# A minibinder at the surface of a CBS domain-containing protein

The target is a CBS domain-containing protein from Gammaproteobacteria.

Target sequence: MRHMPTVTEMMTAFPVHVEEAISLDDALHLMKEHRCHHLPVLNHHDVVGLLTLADIELARQPGHSARDIKELTVGDMCQRSVPQVDLHIRLDVVLDMMADEGLDAVLIMRHDRLAGILTAQDACRGFAHWLKKEYLPDNDPSVA

Starting binder sequence: MSRAEAERVFGAQIEEALRRLRAIRADPLADSATLYYVRRLEGFLSGDPLLALDLDDPAAQRIMARALERVARYIDRVERELRRRRQ

Predicted starting complex, target first:
Amino acid sequence: MRHMPTVTEMMTAFPVHVEEAISLDDALHLMKEHRCHHLPVLNHHDVVGLLTLADIELARQPGHSARDIKELTVGDMCQRSVPQVDLHIRLDVVLDMMADEGLDAVLIMRHDRLAGILTAQDACRGFAHWLKKEYLPDNDPSVA
Amino acid sequence: MSRAEAERVFGAQIEEALRRLRAIRADPLADSATLYYVRRLEGFLSGDPLLALDLDDPAAQRIMARALERVARYIDRVERELRRRRQ
């Protein structure tokens, strides 16, 4: 019987994260520096929410000029309702949840601390790796 | 690795990363975005990051190793940028 991959195996462990007080510009810089599109937002160890590149892009659209974009912070734009699941949840349960609820990312928790983030992109990459491992045992796709 | 060996190996990597991050934090050429994340990463690594994974599990050990390698690559990039600014 094949082993089901775990959430730990597919997630991004210890993701780049930010606090509410930093500017959207600084958050965008971090996303570019770390090649990521999702930043968990924490107050110390407590999850406050999730900031995505899409949230920043929304803030930059015409018609939000009530405040200077340079004055907007992560706290102003982050999503405060973000799915959080335990590290030991089965991967299939999390993937079903993401598909059924249209979720782009889920936060992975252990001992009330952020352990990781599972993005849809992580799931795609992890499944591709699993497929190669299961169906291409020497891990050389050029041979197949 | 045993759990004890893994904790020693990853602990040493964390200590080296902290040393390098403190040097970056002291560098006058580091920009504000870099200093912000350096301080957050320093705080995270100074905490108890080994508790976040079950290091008895070889898969968790591999994920911890990858995470610490990602941290090291970030530090490498920042150090290279700072050297470039010095010419």

Every structure and every judgement of binding here comes from computation rather than experiment.

## Helix 2 and the loop that follows

The mutant carrying Y37A, in the binder's helix 2, is predicted to bind less well than the starting sequence, which remains the working design. Y37 rests against the target's V16, L30 and H34, and with alanine there the binder cannot be placed with confidence. A methyl group is probably too small to cover this largely nonpolar patch.

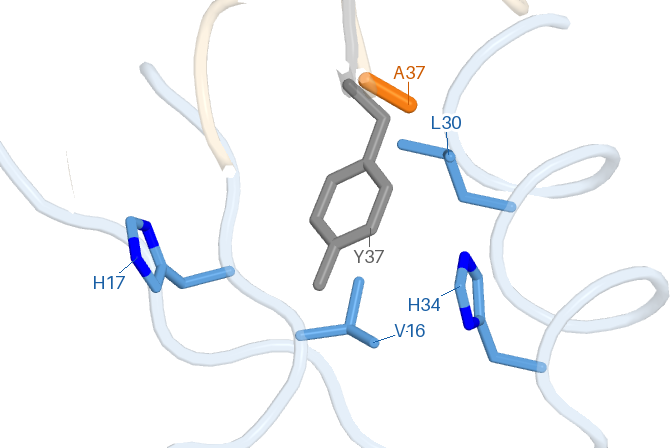
Y37A is laid onto the earlier pose, with the old side chain gray, the new one orange and target residues V16, H17, L30 and H34 blue. Each close-up shows one of several predicted models, with close polar atoms joined by dashes; the text follows the consensus of the predictions, so the two can differ.

Y37Q counts as a heavy loss for predicted binding. Again no dependable arrangement of the complex emerges. Glutamine reaches farther than alanine, but its polar amide is likely a poor substitute for an aromatic ring against the target's V16 and L30.

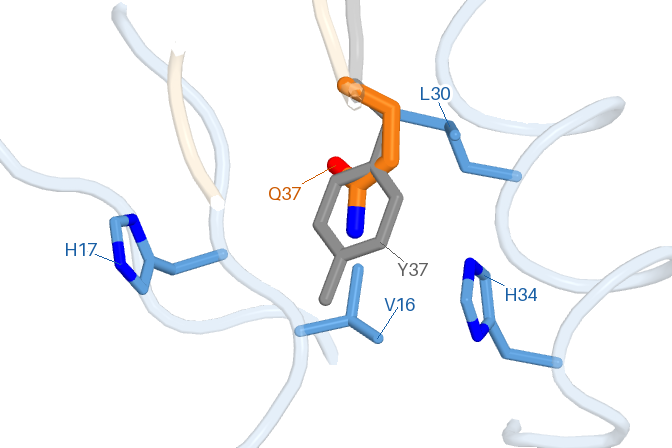
Y37Q is shown with target residues V16, H17, L30 and H34.

After L53W, in the loop between helices 2 and 3, the binder is expected to hold the target more loosely than the working design does. L53 touches the target's F14, whereas the mutant's position on the target is uncertain. The indole may be too bulky for the space that leucine occupies.

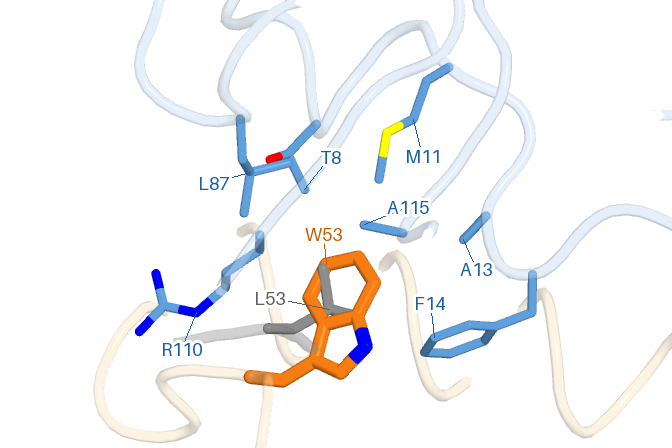
L53W is laid onto the earlier pose, near target residues F14, L87, R110 and A115.

With R40A, back in helix 2, predicted binding improves. R40 forms a salt bridge with the target's E19 and hydrogen bonds with its H17, including the backbone. Alanine gives these up and bonds to H17 through its own backbone, while the binder's R70 loses a hydrogen bond to the backbone of target F14. The contacts alone do not explain the gain, though immobilizing and desolvating the arginine may cost more than its bonds repay. R40A enters the working design.

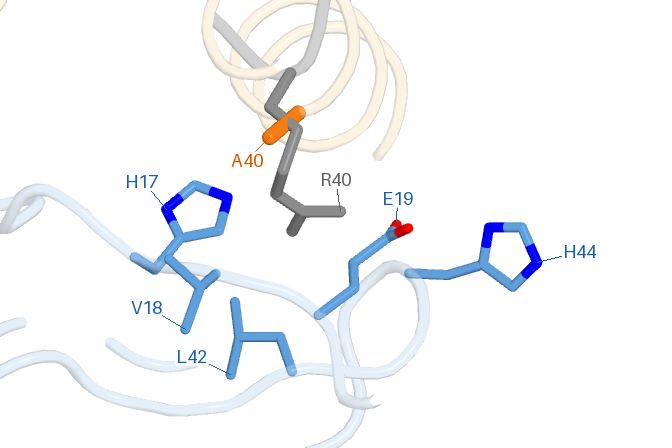
R40A is shown with target residues H17, V18 and E19.

The mutant carrying P49W is predicted to fall far short of the working design. Tryptophan, like the loop proline it replaces, meets the target's F14, but the binder shifts. Its A40 and F44 lose contacts with target H17, and its G47 loses a backbone hydrogen bond to target R113. A new bond from the binder's R66 to the backbone of target T8 apparently cannot compensate. The compact, rigid proline may help keep the loop seated.

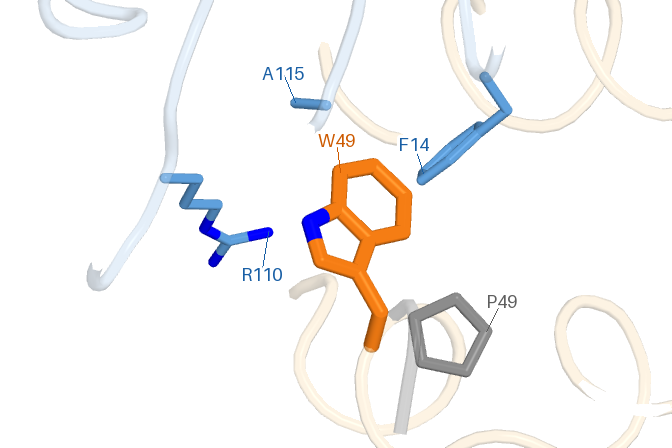
P49W is shown with target residues F14, R110 and A115.

A52K rates as a major setback for modelled binding. The loop's A52 lies against the target's F14 and A115, and the lysine mutant finds no reliable placement. A positive charge is plausibly unwelcome on this nonpolar spot, with the target's R110 and R113 close by.

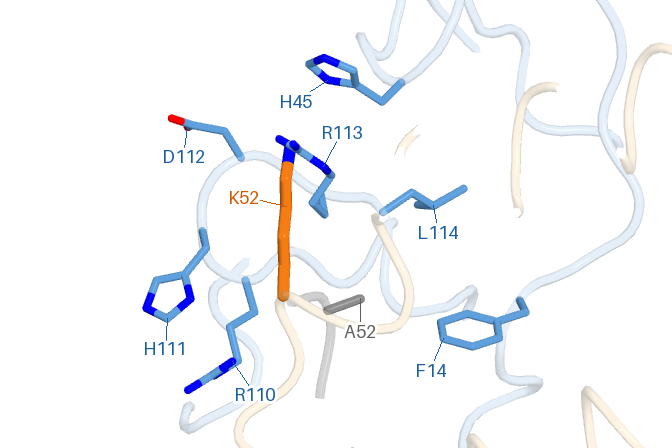
A52K is laid onto the earlier pose, near target residues F14, H45, R110 and R113.

## The tyrosines near the target's H34

After Y37L, the binder is expected to grip the target far more loosely. In the working design Y37 contacts the target's V16 and L30, while with leucine the complex cannot be modelled with confidence. Taken with alanine and glutamine, this suggests that the site favors the breadth and flatness of tyrosine, and that hydrophobicity alone is insufficient.

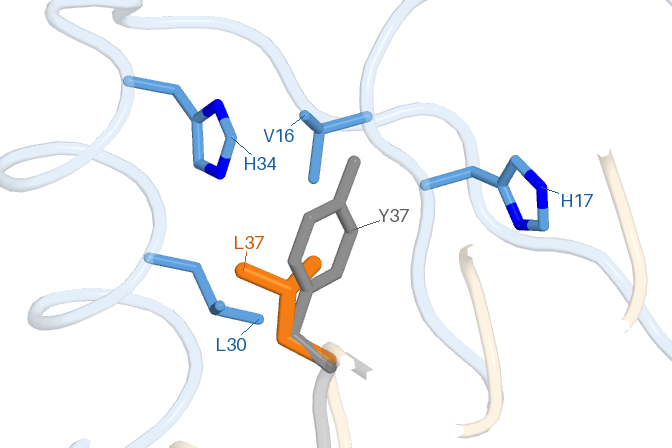
Y37L is shown with target residues V16, H17, L30 and H34.

With Y74N, in helix 3, predicted binding worsens sharply. Y74 leans on the target's H34, and its replacement leaves the binding arrangement in doubt. The short, polar asparagine probably cannot reproduce the broad contact that a ring makes with histidine.

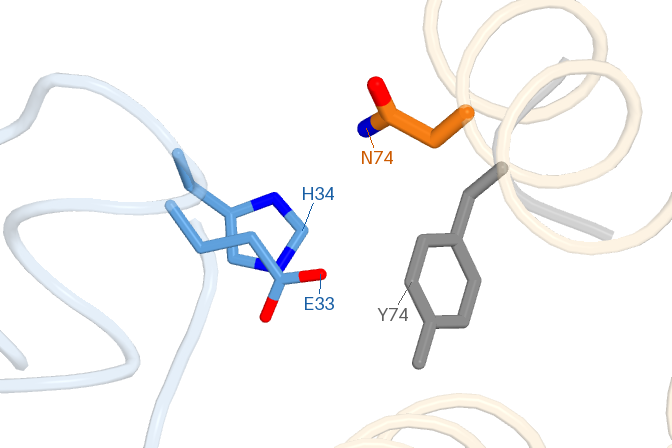
Y74N is shown with target residues E33 and H34.

## The loop and helix 3

The mutant carrying A52L is predicted to outperform the working design by a wide margin. Leucine keeps alanine's contacts with the target's F14 and A115 and also reaches its R113. Fuller packing by an uncharged side chain seems to outweigh the loss of a hydrogen bond from the binder's L51 backbone to target R110. A52L joins R40A in the working design.

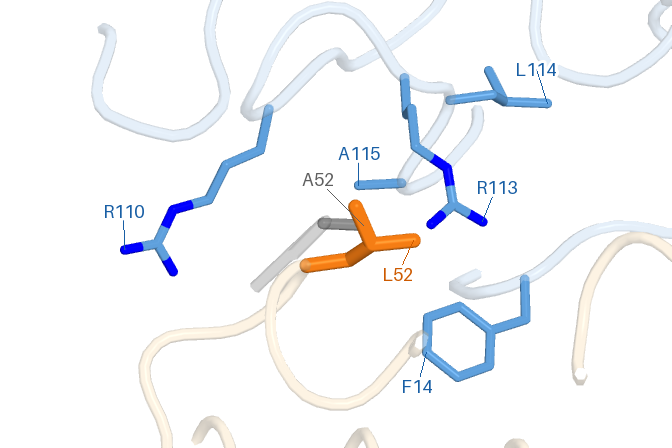
A52L is shown with target residues F14, R110, R113 and A115.

D54E counts as a loss for predicted binding. The loop's D54 only grazes the target's R110, whereas the longer glutamate forms a salt bridge with it and a hydrogen bond with target H88. Helix 2 also gains contacts, but the binder's P49, I63 and A67 lose their packing against target F14, E9 and A13, respectively. The new polar bonds may come at the expense of more useful packing.

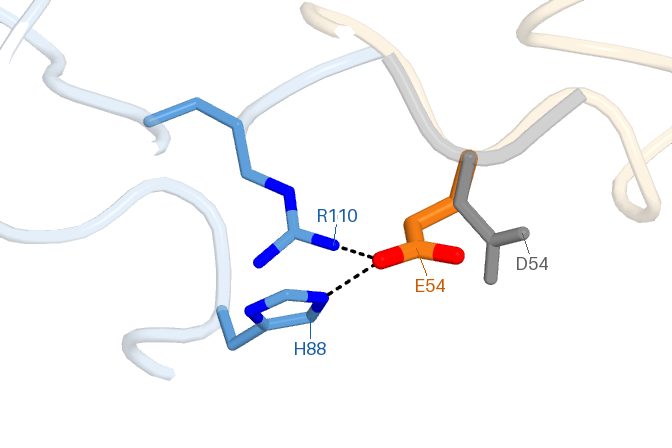
D54E is shown with target residues H88 and R110.

After Y74F, the binder's computed hold on the target is looser than the working design's. Either ring lies against the target's H34, so the contacts leave the difference unexplained. Since the change removes only a hydroxyl, that group appears to contribute in some way.

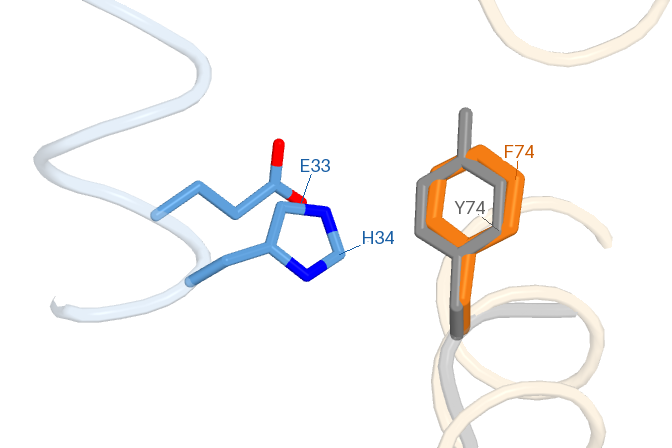
Y74F is shown with target residues E33 and H34.

With A67P, modelled binding worsens greatly. A67 sits in helix 3 against the target's A13 and F14, and proline keeps only F14. Although the binder's Y37 regains target H34, its F44, L53 and A59 lose contact with target H17, L87 and E9, respectively. Proline lacks the amide hydrogen that a helix uses, and distortion of the helix could account for these scattered losses.

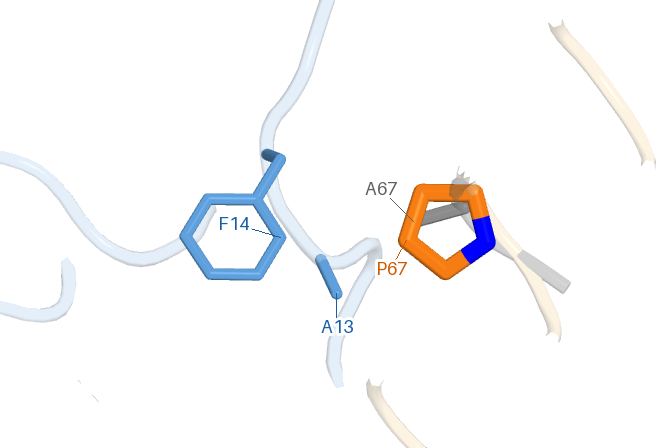
A67P is shown with target residues A13 and F14.

The mutant carrying L52S is predicted to bind far less well than the working design. Serine still touches the target's A115 and forms a hydrogen bond with the backbone of its L114, and the binder's L51 recovers its bond to target R110. Leucine's packing against target F14 and R113 disappears, however. Alanine, lysine and serine together suggest that uncharged, nonpolar bulk matters more here than added hydrogen bonds.

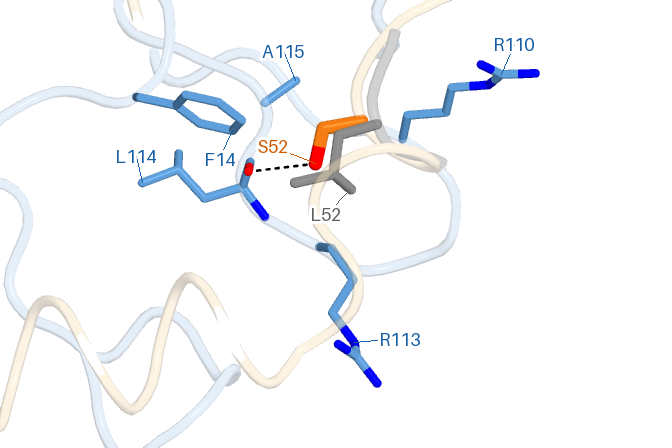
L52S is shown with target residues F14, R113, L114 and A115.

R77F rates as a step down in expected binding. The arginine in helix 3 forms a salt bridge with the target's E33, which phenylalanine scarcely reaches. The likely cost is the lost charge pairing, since a nonpolar ring offers little to a carboxylate. An added contact between the binder's L52 and target R110 does not make up the difference.

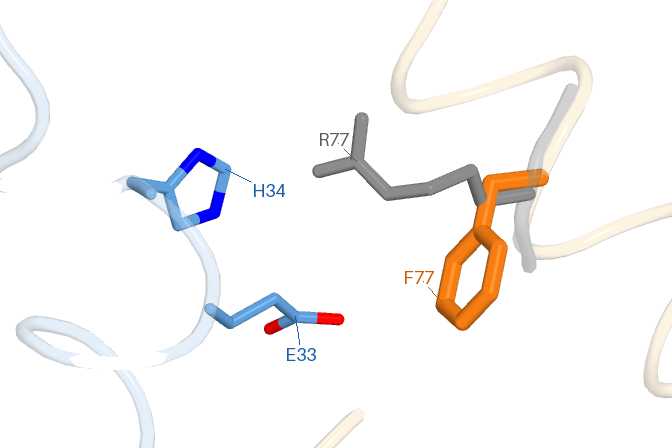
R77F is shown with target residues E33 and H34.

## Helix 2 near the target's I22

After Y36A, the binder is predicted to hold the target more tightly than the working design does. Alanine preserves tyrosine's contact with the target's I22. Nearby, the binder's S32 gains a hydrogen bond to target D26, and its A33 and Y37 settle against target H29 and H34, respectively. Removing the ring may let this stretch of helix fit more closely. Y36A is carried forward with R40A and A52L.

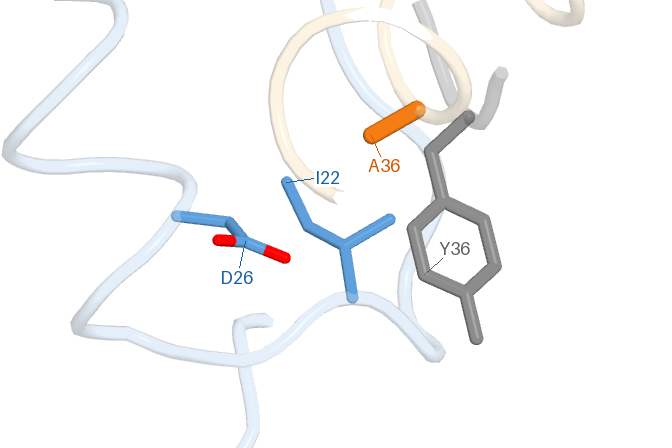
Y36A is shown with target residues I22 and D26.

## Facing the target's T8, A13 and H111

With I63A, predicted binding holds about steady, and the working design keeps isoleucine. I63, in helix 3, presses against the target's T8 and E9, while alanine only brushes T8 and A13. Elsewhere the binder's L53 gains contact with target F14, its F44 loses a backbone hydrogen bond to target R113, and its R77 loses packing against target E33. Either these shifts balance or isoleucine's bulk contributes little.

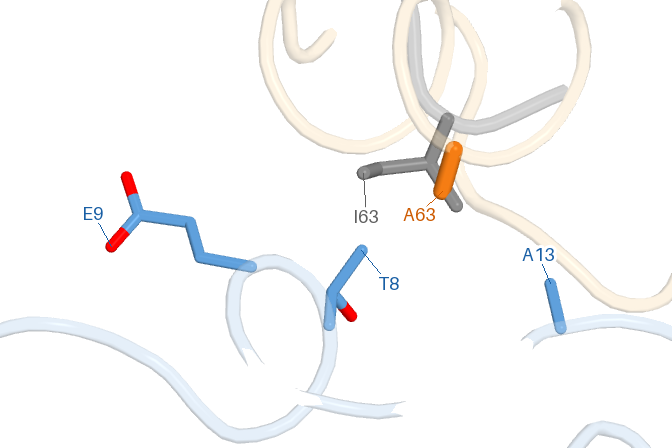
I63A is shown with target residues T8, E9 and A13.

The mutant carrying A67L falls far behind the working design in modelled binding. Like proline, leucine retains the target's F14 but loses its A13. The binder's L53 and R70 gain contacts with F14, yet its P49 leaves that ring, its L52 leaves target A115, and its F44 loses the backbone bond to target R113. The larger side chain probably acts as a wedge where alanine permits a close approach.

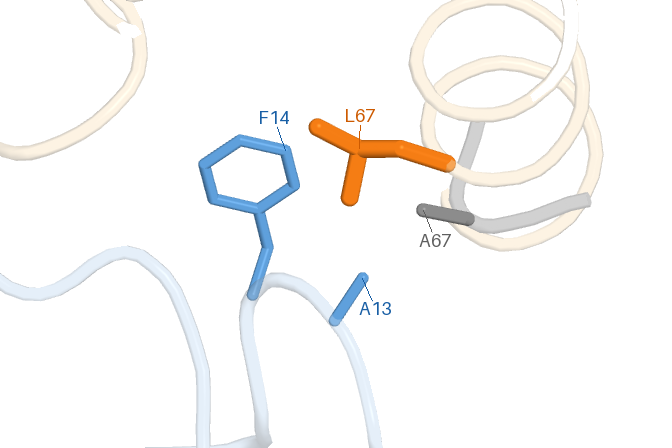
A67L is shown with target residues A13 and F14.

L51K counts as neutral for predicted binding and is not adopted. The loop's L51 skims the target's R110 and H111, and lysine makes fuller contact with H111 to no evident benefit. This position seems peripheral enough to tolerate a charge, unlike its neighbor at 52.

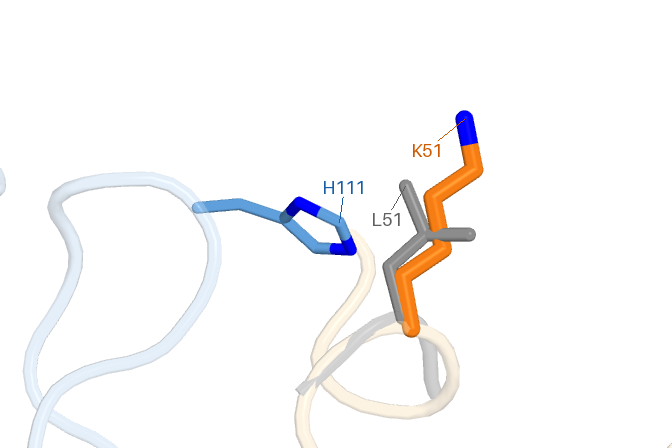
L51K is shown with target residue H111.

## The interface as a whole

The best design of the series carries Y36A, R40A and A52L. It is predicted to bind far better than the starting sequence, and its interface is modelled with confidence.

Final binder sequence: MSRAEAERVFGAQIEEALRRLRAIRADPLADSATLAYVRALEGFLSGDPLLLLDLDDPAAQRIMARALERVARYIDRVERELRRRRQ

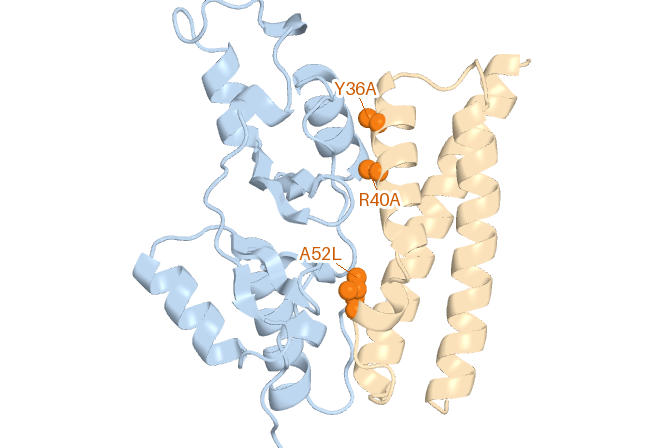
The final complex is shown with the target pale blue, the binder pale orange and the side chains that differ from the start as orange spheres.

The predictions favor a binder that surrounds the target's F14 with well-fitted nonpolar side chains, here F44, P49, L52, M64 and A67. Size has to be matched position by position. Leucine is the best residue tried at 52, where it also reaches the target's R113 and A115. Position 67 favors alanine, and proline at 49 and leucine at 53 both fare better than tryptophan.

Along the binder's helix 2, the preferred pattern is alanine at 36 and 40 with a tyrosine at 37 covering the target's V16, L30 and H34. On helix 3, the predictions favor tyrosine at 74, hydroxyl included, against target H34, and arginine at 77 opposite target E33. Binder positions 51 and 63 look more forgiving, though each is tested with only one change.

The changes to avoid, by these predictions, are removing the rings at 37 or 74, putting lysine or serine at 52, placing bulk or proline at 67, and giving up the charge at 77. Extra hydrogen bonds and salt bridges are no sure guide on this target: in both D54E and L52S they come with lost packing around the target's F14, and with weaker predicted binding.